Substitutions in a minibinder against a probable phosphoglycerate mutase

The target is a probable phosphoglycerate mutase from Betaproteobacteria.

Target sequence: MTTIAMRLCLVRHGETAWNAEQRMQGHKDLPLSPEGLEQAEQAGGLFVGLKAAALYSSDLQRAWQTAQPIAAALGLPITRLTALRERNYGRCEGMIRHEVAARYPDDATALRERTPDYVLPGGESLNQHRRRIEACINALAEKHAGETVVVVTHGGVLDLIYRRATDTPIEKPRDFPIPNTGICWLNIAGDDWQIEQWADTAHLGERGAIEVTANF

Starting binder sequence: MSSRERELKERDARLKALINTVTDLQMIAMRAENMLEAEMDEVEEAGSEDAEEEKALIEEGRFAIDELARALNRLATALRRYRRKVRRALARL

Folding the sequences together gives this model.
Amino acid sequence: MTTIAMRLCLVRHGETAWNAEQRMQGHKDLPLSPEGLEQAEQAGGLFVGLKAAALYSSDLQRAWQTAQPIAAALGLPITRLTALRERNYGRCEGMIRHEVAARYPDDATALRERTPDYVLPGGESLNQHRRRIEACINALAEKHAGETVVVVTHGGVLDLIYRRATDTPIEKPRDFPIPNTGICWLNIAGDDWQIEQWADTAHLGERGAIEVTANF
Amino acid sequence: MSSRERELKERDARLKALINTVTDLQMIAMRAENMLEAEMDEVEEAGSEDAEEEKALIEEGRFAIDELARALNRLATALRRYRRKVRRALARL
């Protein structure tokens, strides 16, 4: 039985003030910085003339704001999905790495080691996040078989999708880039998730911003 | 091309190169962090009589890499702001 592929374009939201400070955002609803807004405009230009069936974004404003210039270029409305949210970091939201280590050492260890089932107090585990994201992407792939879909979401979401596509263990340290407004293309047919292109930032005219604290 | 336009284009090129260099440093810092995580795992598995001292030294390195990461991010952010100002100035010419 042959499953017809969805062609998926993933975009990480533009920069926020907390990206610049390397603070965990999670479900905190930060807006884009002025730099992030400009990145979003530059990314939007890539979508002029692209024929896409739908545009989705996380409902957090940084993703939704990034999706606005893309929506204008595509001529499509934005469908916001809570399921596309970043990992809920619970009590660690707003903190940088060494603040977490000082105040919540068990949380810091679990974040650093990528402990799959450690539930951050007030938040979710990596595995809970993974299940939510994979369920969301699979539902989109069923709905959009043979279609092109654009999704604006978060670094942790792209991380999980990359690992699913490359069969990379969830606990392995991240060694691939996820720049703000980086463009990733995949083809998804049932259980077959194939990366076509990863983390393209040509629209910025420079290499895109990344987080050194990728394990967190 | 005017003298100001030439100056701004030269600045744009230098800033692009510098931003790309800082981004390379960020990737190297991430790799170093991953190597320190592997080293901590080995120290924990070995269980030598020096294990607690070795763990403490590795934790000092983790803290230093975190400080470096924050500094590199601040630098990259500042350089991108500067370059956007230059590119806006070029667009107005």
């Amino acid at each position: 039985m042959t499953t017809i592929a969805m062609r998926l374009c993933l975009v990480r939201h533009g920069e926020t003030a907390w990206n610049a400070e390397q603070r965990m955002q999670g479900h905190k609803d930060l807006p884009l910085s002025p730099e992030g807004l400009e990145q979003a405009e530059q990314a939007g230009g890539l979508f002029v003339g692209l024929k896409a069936a739908a545009l989705y974004s996380s409902d957090l404003q940084r993703a939704w704001q990034t999706a606005q210039p893309i929506a204008a270029a595509l001529g499509l409305p934005i469908t916001r999905l809570t399921a596309l949210r970043e990992r809920n970091y619970g009590r660690c939201e707003g903190m940088i790495r060494h603040e977490v280590a000082a105040r919540y050492p068990d949380d810091a260890t679990a974040l650093r080691e990528r402990t799959p089932d450690y539930v951050l107090p007030g938040g979710e585990s990596l595995n809970q996040h993974r299940r939510r994201i994979e369920a969301c992407i699979n539902a989109l792939a069923e709905k959009h078989a043979g279609e092109t879909v654009v999704v604006v979401t978060h670094g942790g979401v792209l991380d999980l999708i990359y690992r699913r596509a490359t069969d990379t263990p969830i606990e392995k340290p991240r060694d691939f880039p996820i720049p703000n407004t980086g463009i990733c293309w995949l083809n998804i047919a049932g259980d077959d998730w194939q990366i076509e292109q990863w983390a393209d930032t040509a629209h910025l005219g420079e290499r895109g911003a990344i987080e050194v604290t990728a394990n967190f | 091309m005017s003298s100001r336009e030439r100056e701004l284009k030269e600045r744009d090129a230098r800033l692009k190169a510098l931003i790309n260099t800082v981004t390379d440093l960020q990737m190297i810092a991430m790799r170093a962090e991953n190597m320190l995580e592997a080293e901590m795992d080995e120290v924990e598995e070995a269980g030598s009589e020096d294990a607690e001292e070795e763990k403490a030294l590795i934790e000092e390195g983790r803290f230093a890499i975190d400080e470096l990461a924050r500094a590199l991010n601040r630098l990259a952010t500042a350089l991108r702001r500067y370059r956007r100002k230059v590119r806006r100035a070029l667009a107005r010419l």

All structures and effects described here are computed predictions, and none has been measured in an experiment.

1. Q: I only want mutants predicted to improve binding. Does D24R qualify?
A: It doesn't; predicted binding goes down. In the parent sequence, Asp24 on the binder's first helix forms a salt bridge with Arg207 in a target loop. The mutant cannot be placed reliably on the target, perhaps because attraction gives way to a meeting of positive charges.

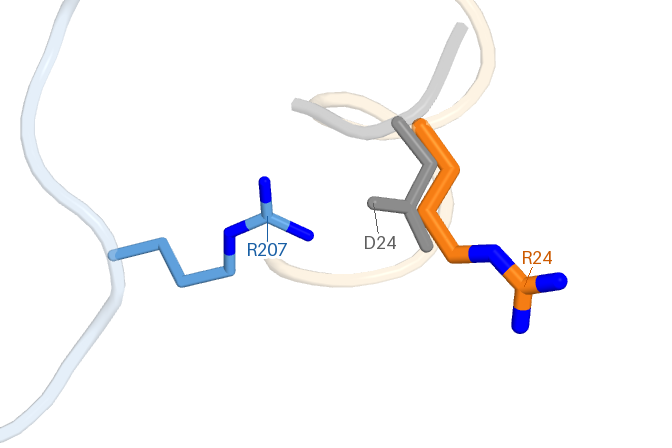
D24R laid onto the parent's pose near target Arg207, with the old side chain gray, the new one orange and the target blue. Each close-up shows one of several predicted models, with close polar atoms joined by dashes; the text goes by what most predictions agree on, which may be fewer bonds.

2. Q: Does the D66L mutant lose or gain predicted affinity relative to the parent sequence?
A: It loses predicted affinity. Asp66, on the binder's second helix, makes a salt bridge with target Arg97 and a hydrogen bond to target His98. A leucine side chain can make neither, which may be why no dependable complex emerges.

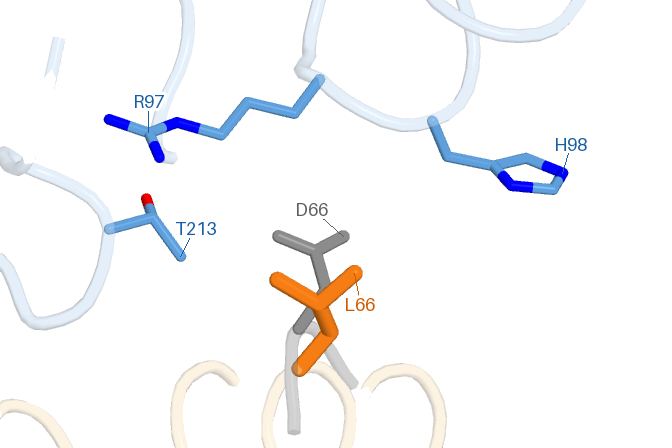
D66L with target Arg97, His98 and Thr213.

3. Q: Is the D24L mutant expected to keep, gain or lose binding?
A: It is expected to lose binding. Leucine cannot form the salt bridge to target Arg207, and the binder's placement becomes uncertain. Since a neutral residue suffers here as well as a positive one, losing the acid is a likelier common cause than repulsion alone.

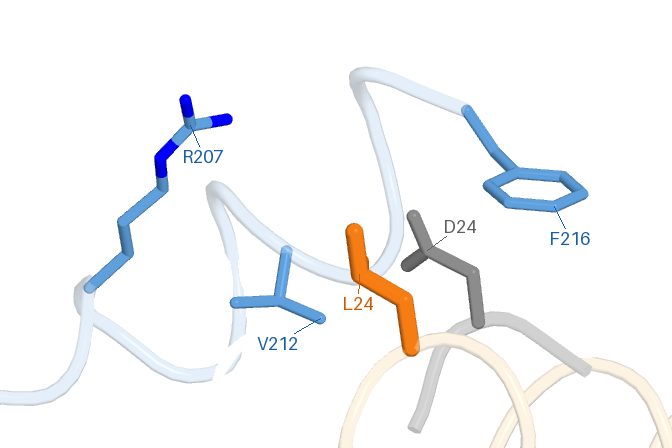
D24L with target Arg207, Val212 and Phe216.

4. Q: Predicted gain, loss or no change from T23Y?
A: A predicted gain, and T23Y enters the parent sequence. Thr23 on the first helix rests against target Arg207, while the larger tyrosine also reaches target Ile210, which may help in this setting. Elsewhere, binder Glu33 meets target Thr213 and binder Arg84 pairs with target Glu35. Binder Asp24 loses its salt bridge, so that pairing is evidently not indispensable.

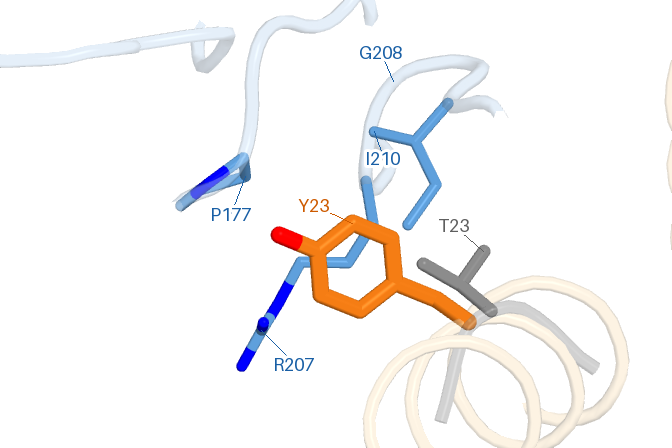
T23Y with target Pro177, Arg207, Gly208 and Ile210.

5. Q: If only better predicted binding counts, does R80W make the cut?
A: It doesn't; predicted binding falls sharply. Arg80 on the second helix lies against target Glu206 and Ala209, pairs with the Glu206 charge and hydrogen-bonds to the target backbone at Arg207 and Gly208. Bulky, uncharged tryptophan probably cannot reproduce this network, and the mutant has no trustworthy bound structure.

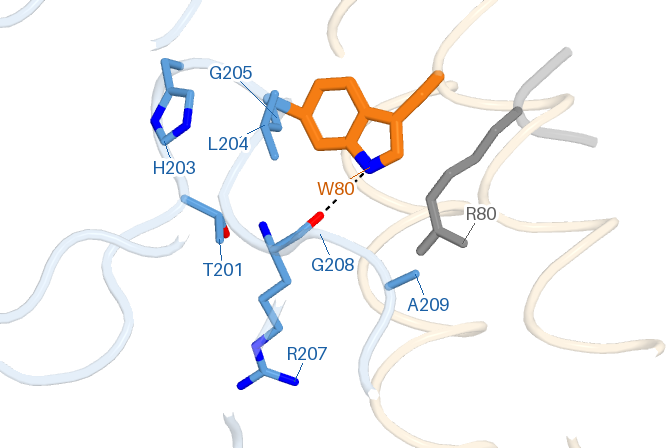
R80W with target Leu204, Gly205, Arg207, Gly208 and Ala209.

6. Q: Could you tell me whether N34R loses or gains modelled affinity?
A: It loses modelled affinity. Asn34 on the first helix hydrogen-bonds to the backbone of target Arg174. Arginine may be too long for that spot and poorly suited to a positive neighbour, although the mutant's position is too uncertain to confirm this.

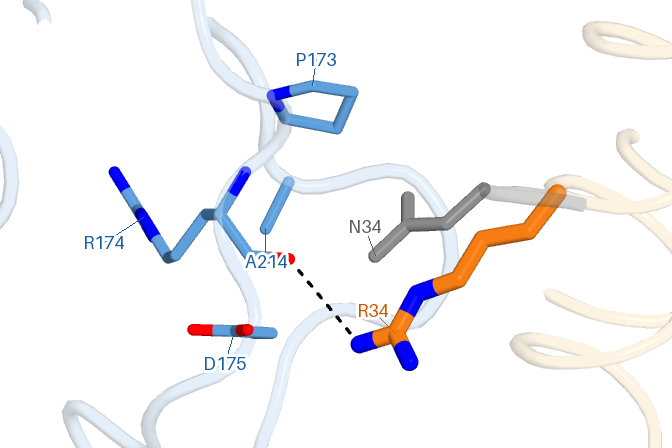
N34R with target Pro173, Arg174, Asp175 and Ala214.

7. Q: Should we expect Q26R to keep, gain or lose binding?
A: A large loss is expected. Gln26 on the first helix sits against target Ile210 and Val212. Setting a longer, charged side chain against these hydrophobic residues is plausibly costly, and no convincing arrangement is found for the mutant.

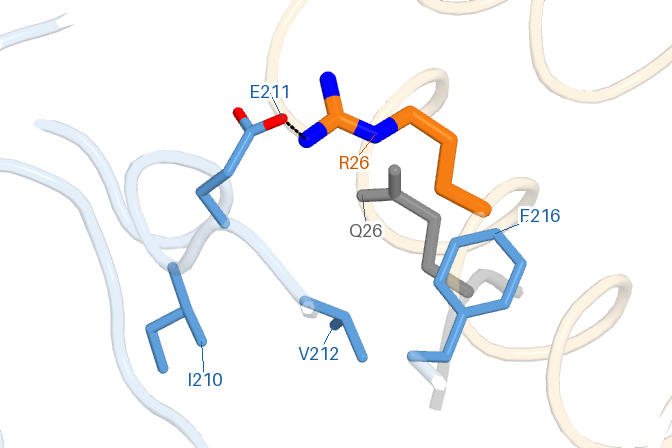
Q26R with target Ile210, Glu211, Val212 and Phe216.

8. Q: What is the prediction for A76H: gain, loss or no change?
A: Gain, and the substitution is carried forward. Ala76 on the second helix has no lasting target contact. Histidine reaches target Gly208 and Ala209 and hydrogen-bonds to the backbone of Arg207 and Ala209, probably securing this loop. Binder Gln26 gains a bond to the target's Ile210 backbone. Binder Arg80 switches its salt bridge from target Glu206 to Glu15 and loses its bond to target Arg207.

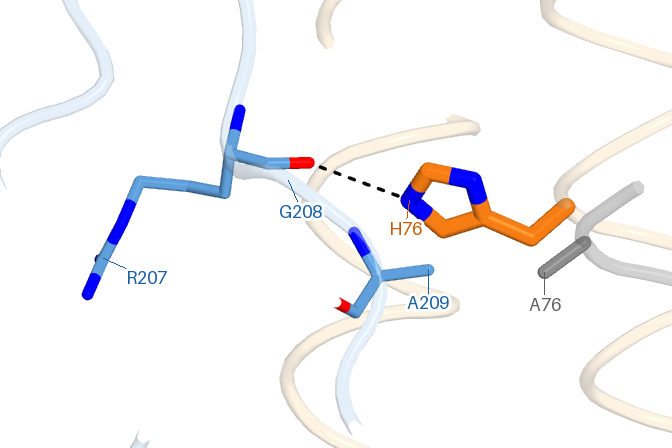
A76H with target Arg207, Gly208 and Ala209.

9. Q: Does Y23T qualify as an improvement in predicted binding?
A: It doesn't; predicted binding is about level, and the binder keeps Tyr23. Threonine gives up target Ile210 but still touches Arg207 and hydrogen-bonds to the target backbone at Arg207 and Gly208. Tyrosine's earlier advantage therefore seems to depend on context, perhaps mattering less once binder His76 holds the same loop.

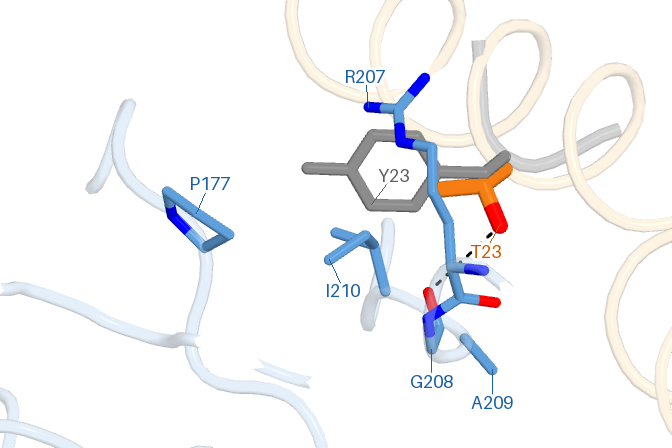
Y23T with target Pro177, Arg207, Gly208, Ala209 and Ile210.

10. Q: Relative to the parent sequence, does M27Y lose or gain computed affinity?
A: It loses a great deal of computed affinity. Methionine and tyrosine at this first-helix position both contact target Ile210, so the local contacts do not explain the drop. Elsewhere, binder Asp66 loses target His98 and binder Arg84 loses its salt bridge to target Glu35. The rigid ring may shift how the binder sits.

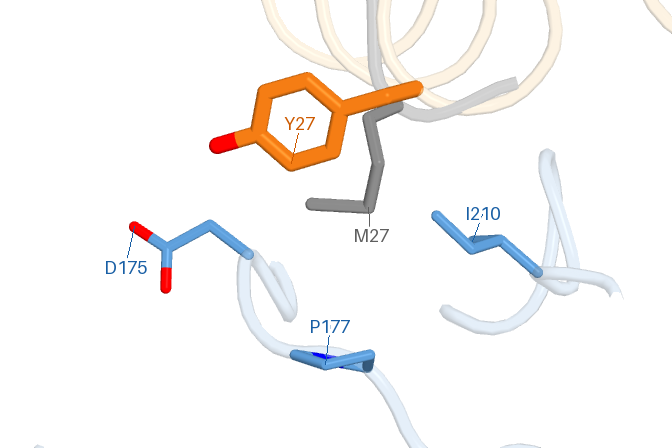
M27Y with target Asp175, Pro177 and Ile210.

11. Q: Is R83N predicted to keep, gain or lose binding to the target?
A: It is predicted to lose binding heavily. Arg83 on the second helix forms a salt bridge with target Glu206 and a hydrogen bond to the backbone of target Gly205. Asparagine only grazes Glu206, suggesting that reach and charge matter. Binder Asn20 also loses its packing against target Arg207, and binder Asp66 parts from target His98.

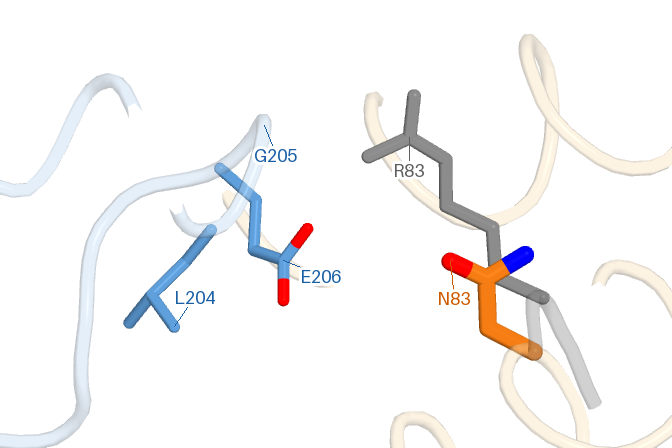
R83N with target Leu204, Gly205 and Glu206.

12. Q: Gain, loss or no change in modelled binding from R83Y?
A: A large modelled loss. Tyrosine is longer than asparagine, yet it too lacks the charge with which binder Arg83 engages target Glu206, and this mutant has no well-defined placement. Size alone appears not to replace arginine.

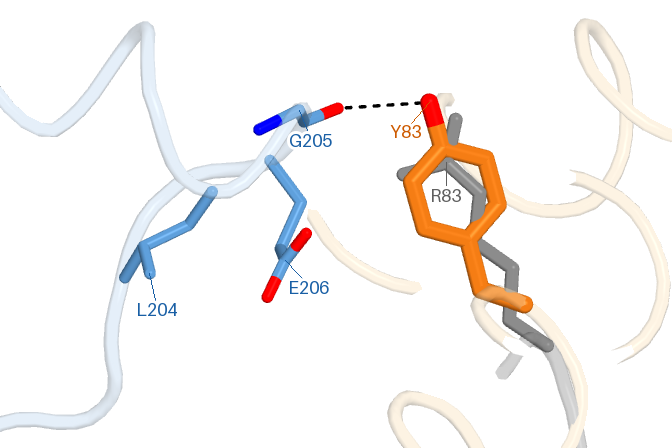
R83Y with target Leu204, Gly205 and Glu206.

13. Q: I can only keep mutants that raise predicted binding. Is M27Q+D66A+R84Q one?
A: It isn't; predicted binding drops steeply. In the parent sequence, Met27 touches target Ile210, Asp66 engages target Arg97 and His98, and Arg84 pairs with target Glu35 and Glu38. The mutant makes a hydrophobic contact polar and removes those charge pairings, and it yields no reliable complex. The blame cannot be assigned to any single substitution.

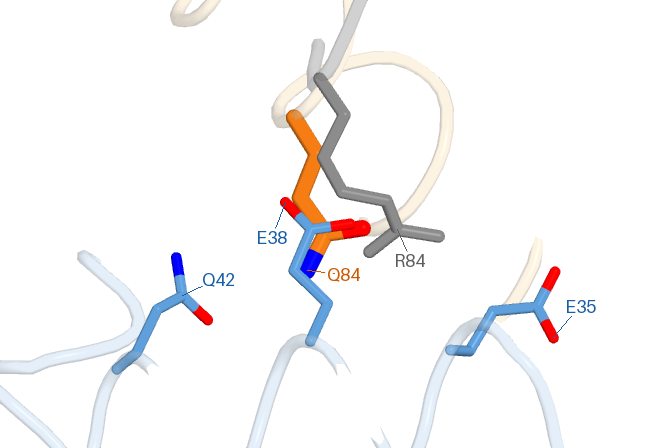
R84Q with target Glu35, Glu38 and Gln42.

14. Q: Does predicted affinity fall or rise with R62Y?
A: It rises, and R62Y joins the parent sequence. Arg62 on the second helix lies against target Arg112, bringing like charges together. Tyrosine keeps the contact without the charge, and its own backbone hydrogen-bonds to target Arg97. Relief of repulsion probably outweighs the contacts lost between binder Asp66 and target His98 and between binder Arg84 and target Glu35.

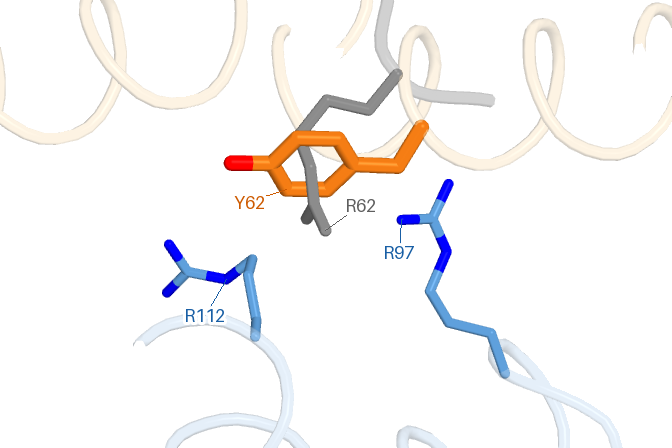
R62Y with target Arg97 and Arg112.

15. Q: I would like to know whether E33N+E37N+D41K is expected to keep, gain or lose binding.
A: It is expected to gain, and all three first-helix substitutions are kept. Asn33 trades a salt bridge with target Arg97 for a hydrogen bond and touches target Thr213. Asn37 stays against target Arg112, and both asparagines bond to the backbone of target Phe216. Lys41 reaches target Glu113, whereas Asp41 has no steady partner, and binder Met40 now meets target Arg112. The broader contact may explain the gain, but the credit belongs to the set.

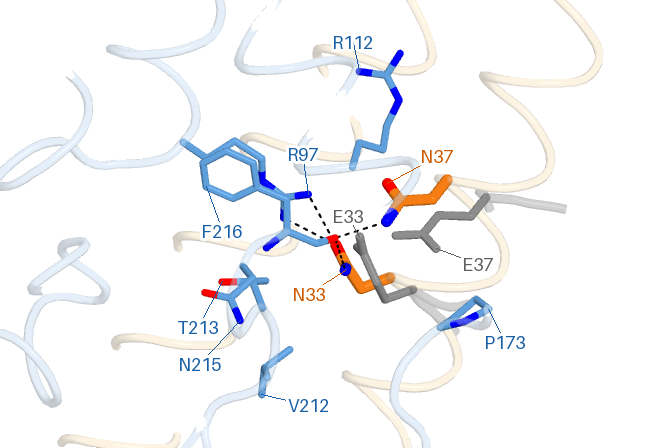
E33N+E37N with target Arg97, Arg112, Thr213 and Phe216.

16. Q: Computed gain, loss or no change from M30F+I65Q+R80K?
A: A large computed loss. On the first helix, Phe30 keeps methionine's contacts with target Asp175 and Val212 and adds Arg174 and Ile210. On the second, position 65 hardly reaches the target either way, while Lys80 stays against target Glu206 but lacks arginine's salt bridge to target Glu15. Contacts also shift elsewhere, with binder Tyr62 leaving target Arg112. The missing bridge may contribute, but none of these substitutions is tested alone.

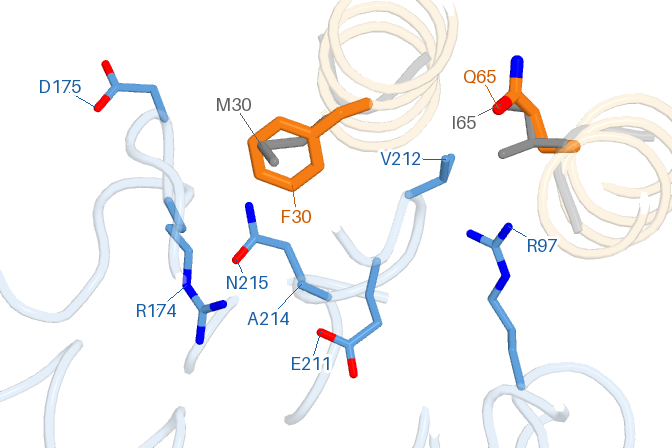
M30F+I65Q with target Arg97, Arg174, Asp175 and Val212.

17. Q: With stronger predicted binding as the requirement, does G61M qualify?
A: It doesn't; predicted binding is essentially flat, and the binder retains Gly61. Neither glycine nor methionine makes a persistent target contact from this second-helix position, so the added side chain seems to have nothing to engage.

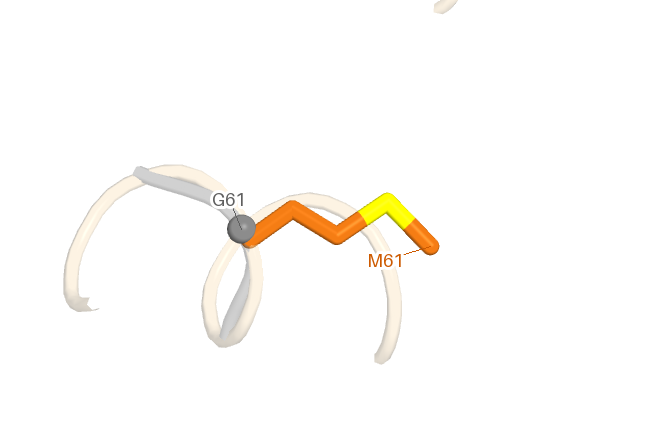
G61M, with no target residue near enough to be drawn.

18. Q: Does R84K lose or gain predicted affinity against the parent sequence?
A: Neither to any clear degree, so Arg84 stays on the second helix. Lysine, like arginine, lies against target Glu38 and forms a salt bridge with it. A long, positively charged side chain appears to be sufficient here.

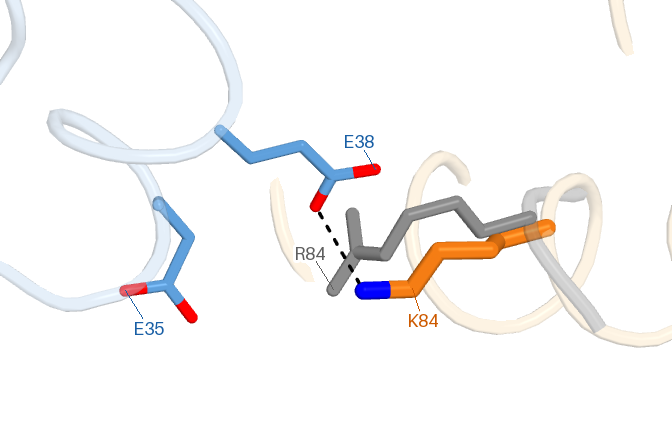
R84K with target Glu35 and Glu38.

The best design overall carries T23Y+E33N+E37N+D41K+R62Y+A76H. It is predicted to bind far better than the starting sequence, and its interface is modelled with confidence.

Final binder sequence: MSSRERELKERDARLKALINTVYDLQMIAMRANNMLNAEMKEVEEAGSEDAEEEKALIEEGYFAIDELARALNRLHTALRRYRRKVRRALARL

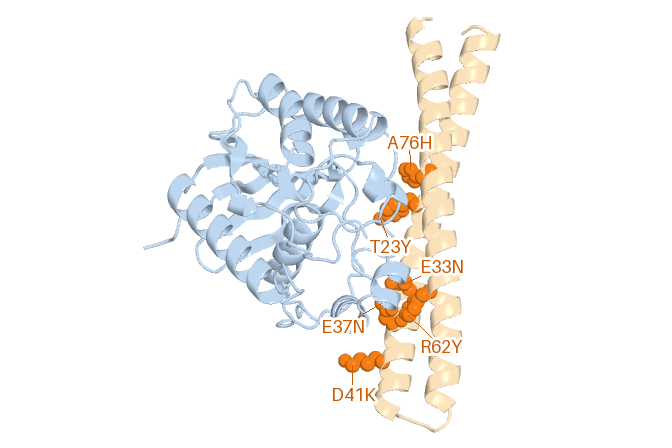
The whole final complex, with the target pale blue, the binder pale orange and the side chains that differ from the start as orange spheres.

What does this target want from a binder? The predictions favor a close hold on the target loop from Gly205 to Phe216, using both binder helices. On the second helix, that means histidine at 76 to bond with the loop's backbone, and arginines at 80 and 83 to pair with target Glu15 and Glu206. On the first, it means uncharged Gln26 and flexible Met27 against target Ile210, with either tyrosine or threonine at 23 once His76 is present.

Around target Arg97 and Arg112, the predictions favor an acid at binder position 66 and a neutral aromatic residue over arginine at 62. Binder Asn33, Asn37 and Lys41 are favored as a group, and the short amide of Asn34 suits the backbone of target Arg174. Binder position 84 can meet target Glu38 with either arginine or lysine, while methionine at 61 adds nothing evident.

The binder changes to avoid, according to the predictions, are arginine at 26 or 34, tyrosine at 27, tryptophan at 80, and uncharged replacements for Asp66 or Arg83. Asp24 is also best left in place, since both replacements lower predicted binding in the starting sequence, although it has no steady target contact in the final model.